The starting design is an antibody Fv, a paired VH and VL, modelled against a cupin from Kocuria. All structures and binding outcomes here are inferred by computation, not observed in experiments.

Target sequence: MRHLNEIALQHLNEARHNGHGRSSERLLHQRVLRQTLVALKEGTVLAEHNAPYAGSLQILHGRIRVTSGEDLVLEAGQLHVLPVERHSVEALEDAVLLLTAVTGIEDAAE

Starting design: VH: QVQLVQSGAEVKKPGASVKVSCKAFGYTFTKYDIHWVRQAPGQGLEWVGWISPKSGTTNYAQKFQGRVTMTRDTSISTAYMELSRLRSDDTAVYYCARNIKGYQGLNIWGQGTMVTVSS VL: DIQMTQSPSSVSASVGDRVTIACRASESIDDYLNWYQQRPGKAPQLLIYAVDDLLSGVPSRFSGSGSGTDFTLTINSLQPEDFATYYCQQGFDFTLTFGGGTKLEIK

Folding the sequences together gives this model.
């Protein structure tokens, strides 16, 4: 059993002190399904990433901006689908988010 | 079948430029980035950069900034890498590769293009 | 740039042996760590992505582990086709960096 609020606090404290402004942990990994908790200090930017096959972003604490052509601001309690396009994330205040992703499934046969 | 097919071997003199092509088959070209990776004889792998075929956006390794240009033609599902002001240590096999979603692993590779820069 | 350090640079082993290859990142790359196999004269092939996810068709004797900065590729019960060079690669930022490679040779 994992206690998300305890894990979130631990990673937010780490993000505040580690010089990178970020700390994360993969909480669940079952076949193609993953969940990663990401803590960000205010002002930290996660540079553009190639989007997973499918995914969602849930805000556990604080506020973030997601940029993929257009800006979208998300705050605690909100859940949103990840953009299909390459996107970036900026912490508008100290923030914790839960990334759910499906990977290892591609459009063409392998 | 998903594959990437590259142009043939090139022999160049120092100071020249080379342009390598990479044609994609069996998937929607604009849905995945194309990466370029080179390997000098007997050496390891070195990432050169990537291009988004959808947008044309590029990202180059710092070592190659100012000497490399990556382009694409979506009408023929082909990516290009041009390296200028060649020198002998640019001699390598140049690969194009397609990433998987999410983790930037390169799961489809072209056959490689040998570029030889004679000193 | 994030630096990737592989060790050992080479290893000599016999069919049936268990081999472990290490990869260290100069800063945390979370789970954005991939492993490749390259046979002489061939393009590299992706074996494992995201630390421990085997690509379809990769034998189960291959496994990956680790997180953050320290990662391991393990090959159980080596087969003749496993003698090759192995590379780790980070994909954490929008850049990619490969380790220096580990050549696995038959004893």
């Amino acid at each position: 059993m994992r206690h998300l609020n305890e894990i979130a606090l631990q990673h937010l404290n780490e993000a505040r002190h580690n010089g990178h402004g970020r700390s994360s942990e993969r909480l669940l990994h079952q076949r193609v399904l993953r969940q990663t908790l990401v803590a960000l200090k205010e002002g930290t930017v996660l540079a553009e990433h190639n989007a997973p096959y499918a995914g969602s972003l849930q805000i556990l604490h604080g506020r973030i901006r997601v940029t993929s052509g257009e800006d979208l601001v998300l705050e605690a309690g909100q859940l949103h689908v990840l953009p299909v396009e390459r996107h970036s994330v900026e912490a508008l205040e100290d923030a914790v988010l839960l990334l759910t992703a499906v990977t290892g499934i591609e459009d063409a046969a392998e | 079948q998903v594959q990437l097919v590259q142009s043939g071997a090139e022999v160049k003199k120092p100071g020249a430029s080379v342009k390598v092509s990479c044609k994609a088959f069996g998937y929607t070209f604009t849905k995945y980035d194309i990466h370029w990776v080179r390997q000098a004889p007997g050496q390891g792998l070195e990432w050169v950069g990537w291009i988004s075929p959808k947008s044309g956006t590029t990202n180059y390794a710092q070592k190659f900034q100012g000497r490399v240009t990556m382009t694409r033609d979506t009408s023929i599902s082909t990516a290009y890498m041009e390296l200028s002001r060649l020198r002998s240590d640019d001699t390598a096999v140049y690969y194009c590769a397609r990433n998987i979603k999410g983790y930037q692993g390169l799961n489809i590779w072209g056959q490689g293009t040998m570029v030889t820069v004679s000193s | 740039d994030i630096q990737m350090t592989q060790s050992p640079s080479s290893v000599s082993a016999s069919v049936g042996d268990r081999v472990t290859i290490a990869c260290r990142a100069s800063e945390s790359i979370d789970d954005y760590l991939n492993w490749y196999q390259q046979r002489p004269g061939k393009a590299p092939q992706l074996l494992i992505y995201a630390v421990d996810d085997l690509l379809s068709g990769v034998p189960s004797r291959f496994s990956g582990s680790g997180s953050g900065t320290d990662f391991t590729l393990t090959i159980n019960s080596l087969q003749p086709e496993d003698f090759a060079t192995y590379y780790c690669q980070q994909g954490f930022d929008f850049t990619l960096t490969f380790g220096g490679g580990t050549k696995l040779e038959i004893k």

Numbering runs sequentially along each chain. On the VH side, D33 forms a salt bridge with target R86, W50 lies against that same arginine, and K54 pairs with target E85. VH Y32, I100 and K101 meet target E106, with K101 also resting on target A51, P52 and Y53, while VH Y103 sits against target R34 and T103.

On the VL side, D31 and D52 pair with target R26, D53 and Y49 engage target R34, and D30 hydrogen-bonds to target S24. VL F92 and F94 lean on target R22 and A47, respectively. Each step edits the parent, meaning the best design so far.

What does VL D53→K do?

It makes a far worse predicted binder. The aspartate, in CDR-L2, hydrogen-bonds to target H29 and forms a salt bridge with target R34. The variant cannot be placed reliably, but lysine would plausibly turn the attraction to R34 into repulsion. The parent stays.

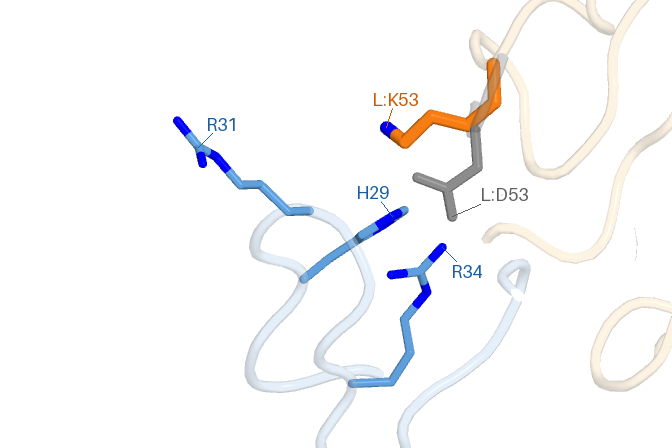
VL D53→K beside target H29, R31 and R34, with the old side chain gray, the new one orange and target residues blue. These views use one predicted model apiece and draw its polar contacts as dashes; the description keeps to bonds found in a majority of the models.

How do VH Y32→K and VH R98→K fare together?

The pair gives a worse predicted binder and is dropped. In the parent, Y32 hydrogen-bonds to target E106 and R98 just grazes it. Lysines might seem suited to a glutamate, yet no dependable pose emerges, and the loss cannot be assigned to either edit alone.

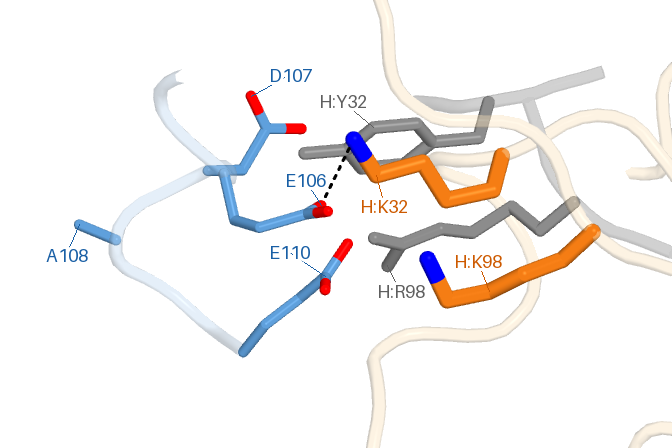
VH Y32→K and R98→K near target E106, D107, A108 and E110.

What about VL D53→N?

This is a far worse predicted binder than the parent, which is kept. Asparagine has about the size of aspartate and can hydrogen-bond, but cannot form the salt bridge to target R34. Its actual contacts are uncertain, though together with the lysine result it suggests that the negative charge matters here.

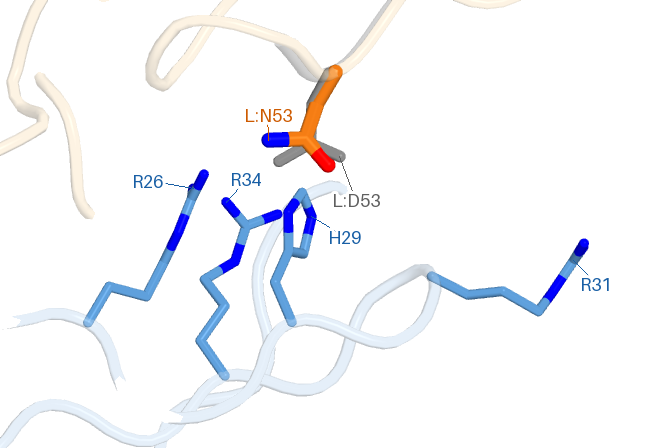
VL D53→N laid onto the parent's pose, with target R26, H29, R31 and R34.

Does VH K54→W change anything?

Predicted binding is about the same, so the edit is not carried forward. This CDR-H2 position gives up its packing and salt bridge with target E85. The tryptophan rests on target R86 instead, and VH S52 gains a hydrogen bond to that arginine. The gains and losses may roughly cancel.

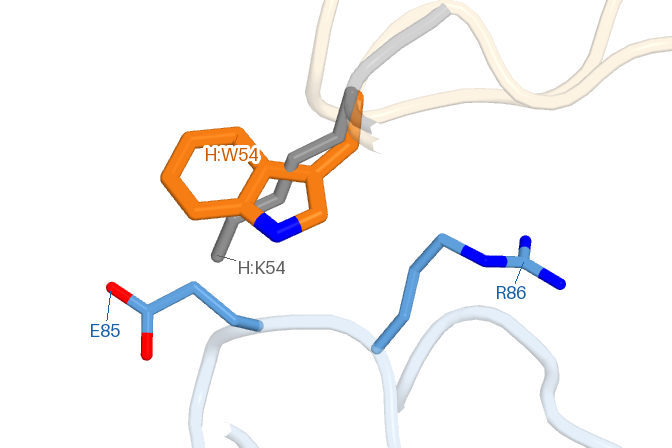
VH K54→W with target E85 and R86, the parent laid onto the new pose.

What follows from VH D33→Q?

A far worse predicted binder results, and D33 stays. The aspartate, in CDR-H1, pairs with target R86, whereas the glutamine variant has no trustworthy placement. A longer, neutral side chain probably cannot stand in for that salt bridge.

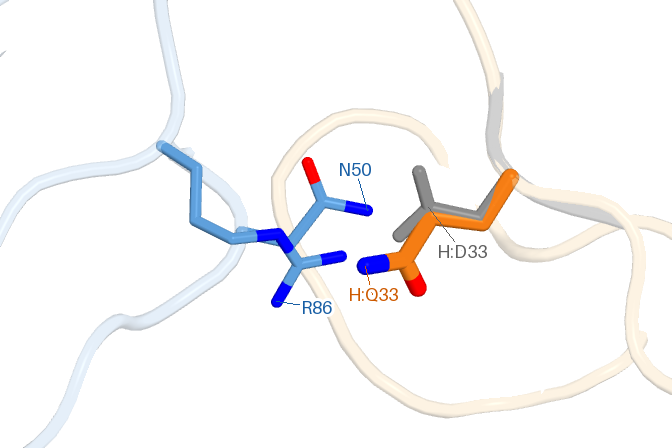
VH D33→Q laid onto the parent's pose, with target N50 and R86.

How does the design respond to VL Y49→R?

It becomes a worse predicted binder, so the edit is set aside. This framework tyrosine hydrogen-bonds to target R34 and lies against target G104. Where the arginine would sit is unclear, but it removes the aromatic ring and could bring positive charge close to R34.

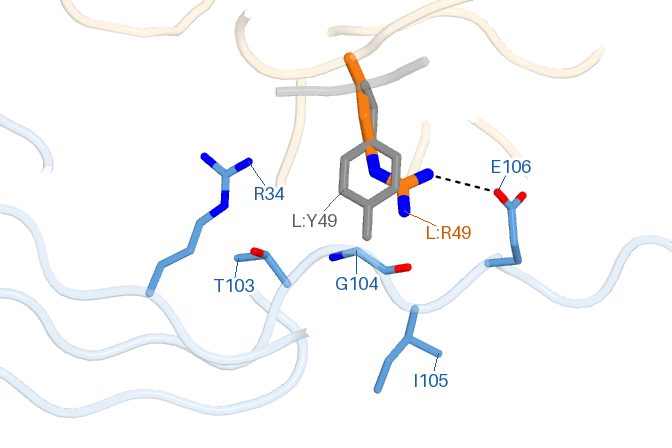
VL Y49→R among target R34, T103, G104, I105 and E106.

And VL Y49→H combined with VL D52→N?

The combination is a worse predicted binder, and neither edit is kept. Histidine may be too short to reproduce the tyrosine's contacts with target R34 and G104, and asparagine lacks the charge that pairs D52 with target R26. The pose is unresolved, and either edit or both could be responsible.

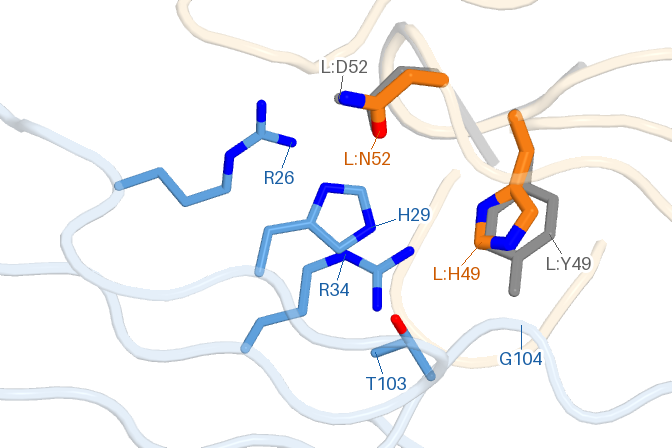
VL Y49→H and D52→N with target R26, H29, R34, T103 and G104.

What happens with VL Y49→D?

Again the variant is a worse predicted binder, and the parent stands. Aspartate could in principle attract target R34, but no reliable arrangement replaces the tyrosine's hydrogen bond and packing. Since both charges do poorly here, the position seems to depend on tyrosine's reach and flat ring.

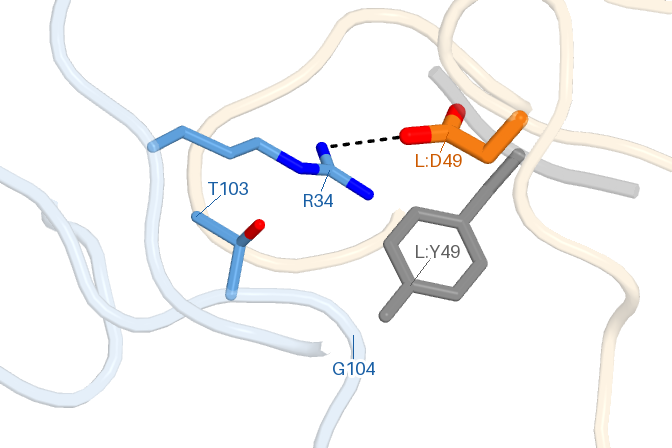
VL Y49→D next to target R34, T103 and G104.

Where do VH G102→R and VL F92→Q lead?

They lead to a far worse predicted binder and are discarded. G102, in CDR-H3, lightly brushes target N50, A51 and P52, while F92 rests on target R22. Arginine may crowd the target loop and glutamine may forfeit aromatic packing, but the variant has no settled pose and the effects cannot be separated.

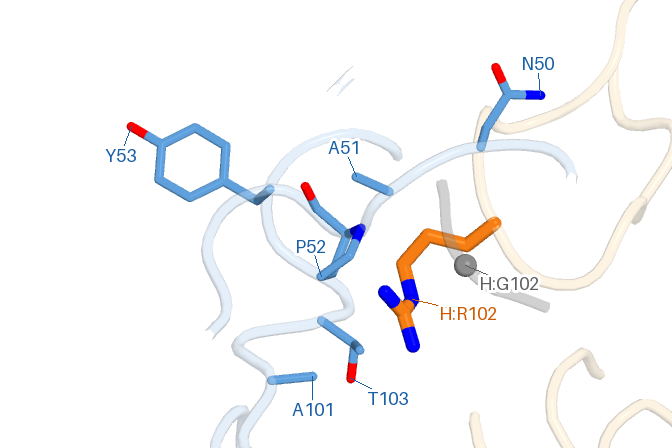
VH G102→R with target N50, A51, P52, Y53, A101 and T103.

What is the effect of VH Y103→R?

The design is a worse predicted binder, so the tyrosine remains. Its ring lies against target R34 and T103, and aromatic faces generally suit arginine neighbours. The new contacts cannot be read with confidence, though an arginine here might repel R34.

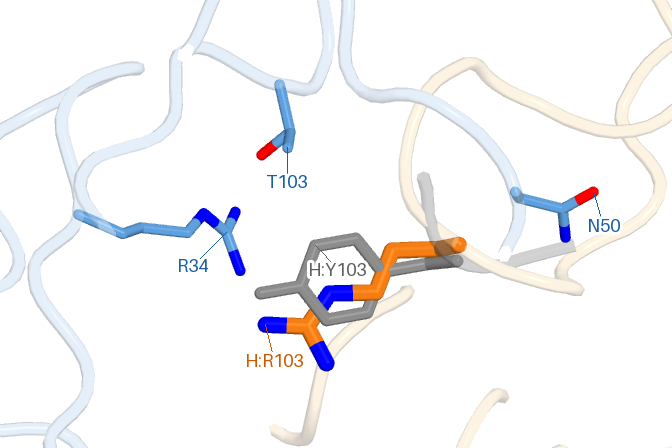
VH Y103→R beside target R34, N50 and T103.

How does VH G102→D compare with the parent?

It is a worse predicted binder and is not retained. Glycine skims target N50 through P52, while the aspartate variant finds no convincing fit. As with arginine, a likely explanation is that there is little room for a side chain, or that CDR-H3 needs glycine's backbone freedom.

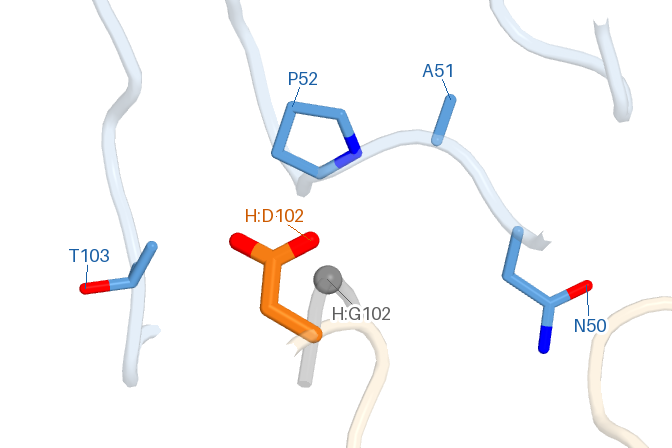
VH G102→D near target N50, A51, P52 and T103.

What comes of VH S52→V with VH T57→R?

Together they make a better predicted binder, which becomes the parent. Neither original CDR-H2 residue holds a steady target contact. Now R57 forms a salt bridge with target E48, and V52 grazes target R86. The pose shifts: VH Q104 hydrogen-bonds to target R86, the VL S28 backbone bonds to target R22, and VL Y32 settles against target H49, while VH K54 loses its packing on target E85. The new charge pair is a plausible contributor, but neither edit is tested alone.

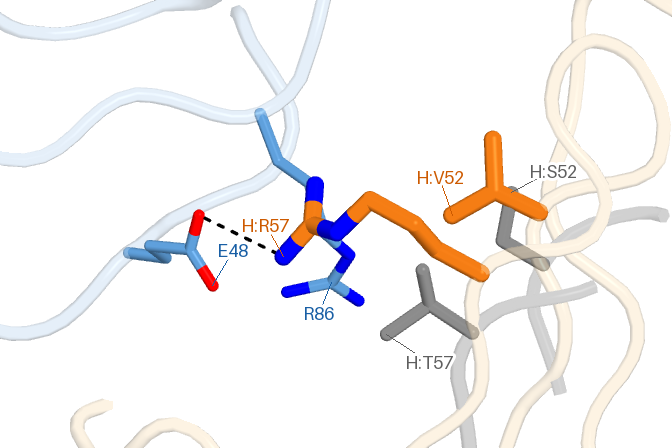
VH S52→V and T57→R with target E48 and R86.

What does VH W50→R do to this parent?

It yields a far worse predicted binder and is rejected. Tryptophan offers target R86 a broad ring to lie on, whereas arginine puts a like charge beside it. The pose shifts, bringing VH R57 close to R86 too. The VH D33 salt bridge is lost, as are VH K101's packing on target P52 and VH G102's backbone bond to target A51. New hydrogen bonds, from VH Q104 to target N50 and VH N107 to target E106, apparently cannot compensate.

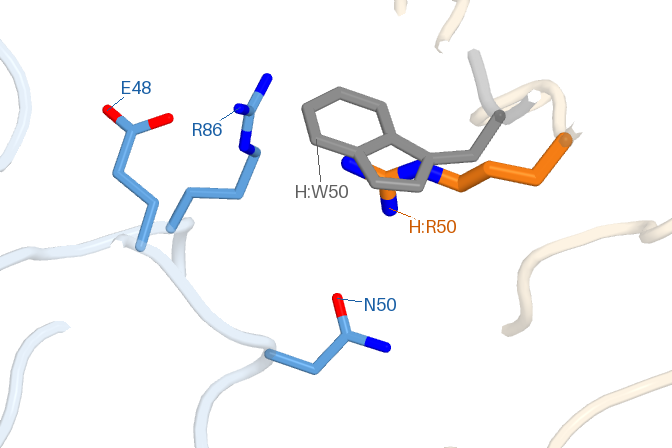
VH W50→R beside target E48, N50 and R86.

How does VH N99→E turn out?

The variant is a better predicted binder and takes over as parent. Asparagine at this CDR-H3 position hydrogen-bonds to target N50. Glutamate keeps such a bond, packs against N50 and adds a salt bridge to target R86, so its length and charge both seem useful. The backbones of VH I100 and Q104 also gain hydrogen bonds to N50, while VH D33 loses its own.

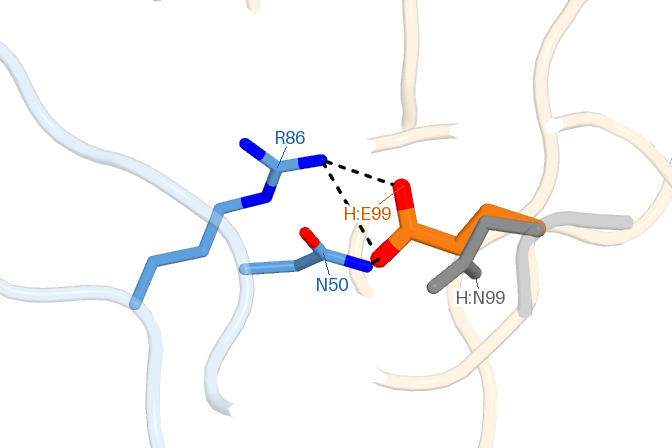
VH N99→E with target N50 and R86.

What about VL G91→S?

This gives a better predicted binder, and the edit is carried forward. Old and new CDR-L3 residues alike only brush target H49, so direct contacts do not explain the gain. Elsewhere, the VH G102 backbone bonds to target N50 and VL Y49 gains packing and a hydrogen bond with target T103, while VL D31 loses its salt bridge to target R26. The effect may be indirect.

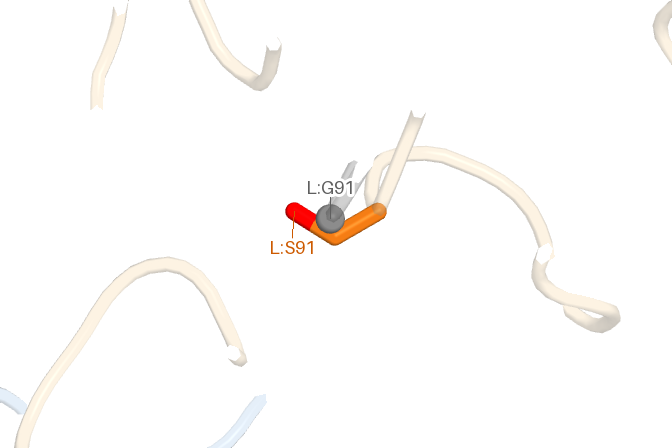
VL G91→S, with no target residue close enough to be drawn.

What results from VH Q104→S?

The result is a worse predicted binder, so glutamine stays. Q104 lies against target N50 and hydrogen-bonds to target R86. Serine preserves the backbone bond to N50 and adds a side-chain bond there, but loses the packing and the link to R86, probably because it is too short.

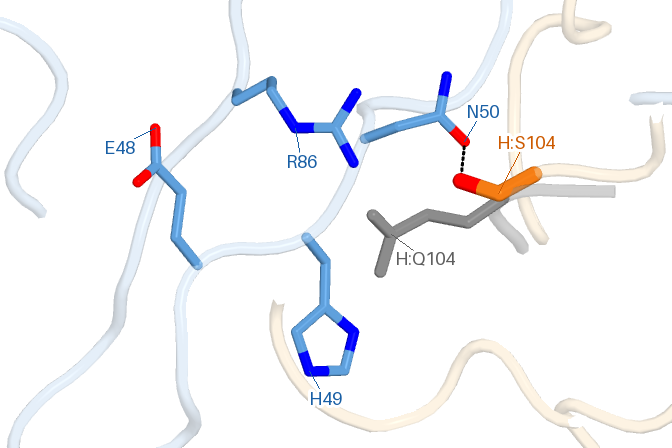
VH Q104→S among target E48, H49, N50 and R86.

Which design is best overall?

It carries VH S52→V, T57→R and N99→E together with VL G91→S. It is a far better predicted binder than the starting design, and its interface is modelled with confidence.

Final design: VH: QVQLVQSGAEVKKPGASVKVSCKAFGYTFTKYDIHWVRQAPGQGLEWVGWIVPKSGRTNYAQKFQGRVTMTRDTSISTAYMELSRLRSDDTAVYYCAREIKGYQGLNIWGQGTMVTVSS VL: DIQMTQSPSSVSASVGDRVTIACRASESIDDYLNWYQQRPGKAPQLLIYAVDDLLSGVPSRFSGSGSGTDFTLTINSLQPEDFATYYCQQSFDFTLTFGGGTKLEIK

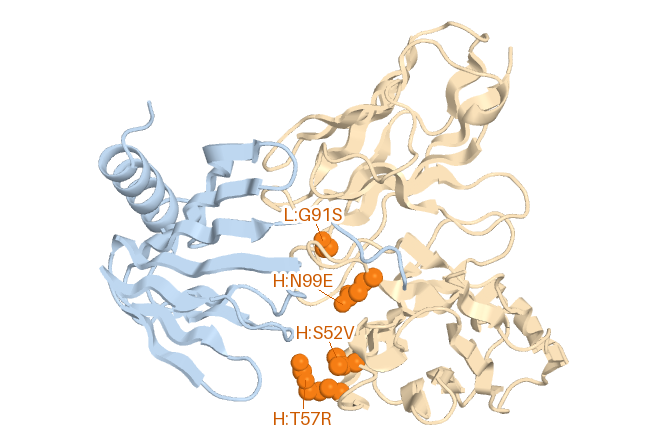
The whole final complex, with the target pale blue, the binder pale orange and side chains that differ from the start as orange spheres.

What does this target want from a binder?

The predictions favor meeting its arginines with acids and aromatic rings. Target R86 takes carboxylates at VH 33 and 99, tryptophan at VH 50 and a long polar glutamine at VH 104. Target R34 takes aspartate at VL 53 and tyrosine at VH 103, with VL Y49 close by on target T103 and G104. VL D52 pairs with target R26 and VL F92 covers target R22 and L46, though neither is edited alone.

The target loop around N50 is held largely by the CDR-H3 backbone, with glycine favored at VH 102. Arginine at VH 57, facing target E48, is favored jointly with valine at VH 52, and serine is preferred to glycine at VL 91. VH 54 tolerates either lysine or tryptophan.

The predictions argue against placing positive charge directly beside target R34 or R86, neutralizing their acidic partners, replacing the interface's aromatic rings with charged side chains, adding bulk at VH 102 or shortening VH Q104.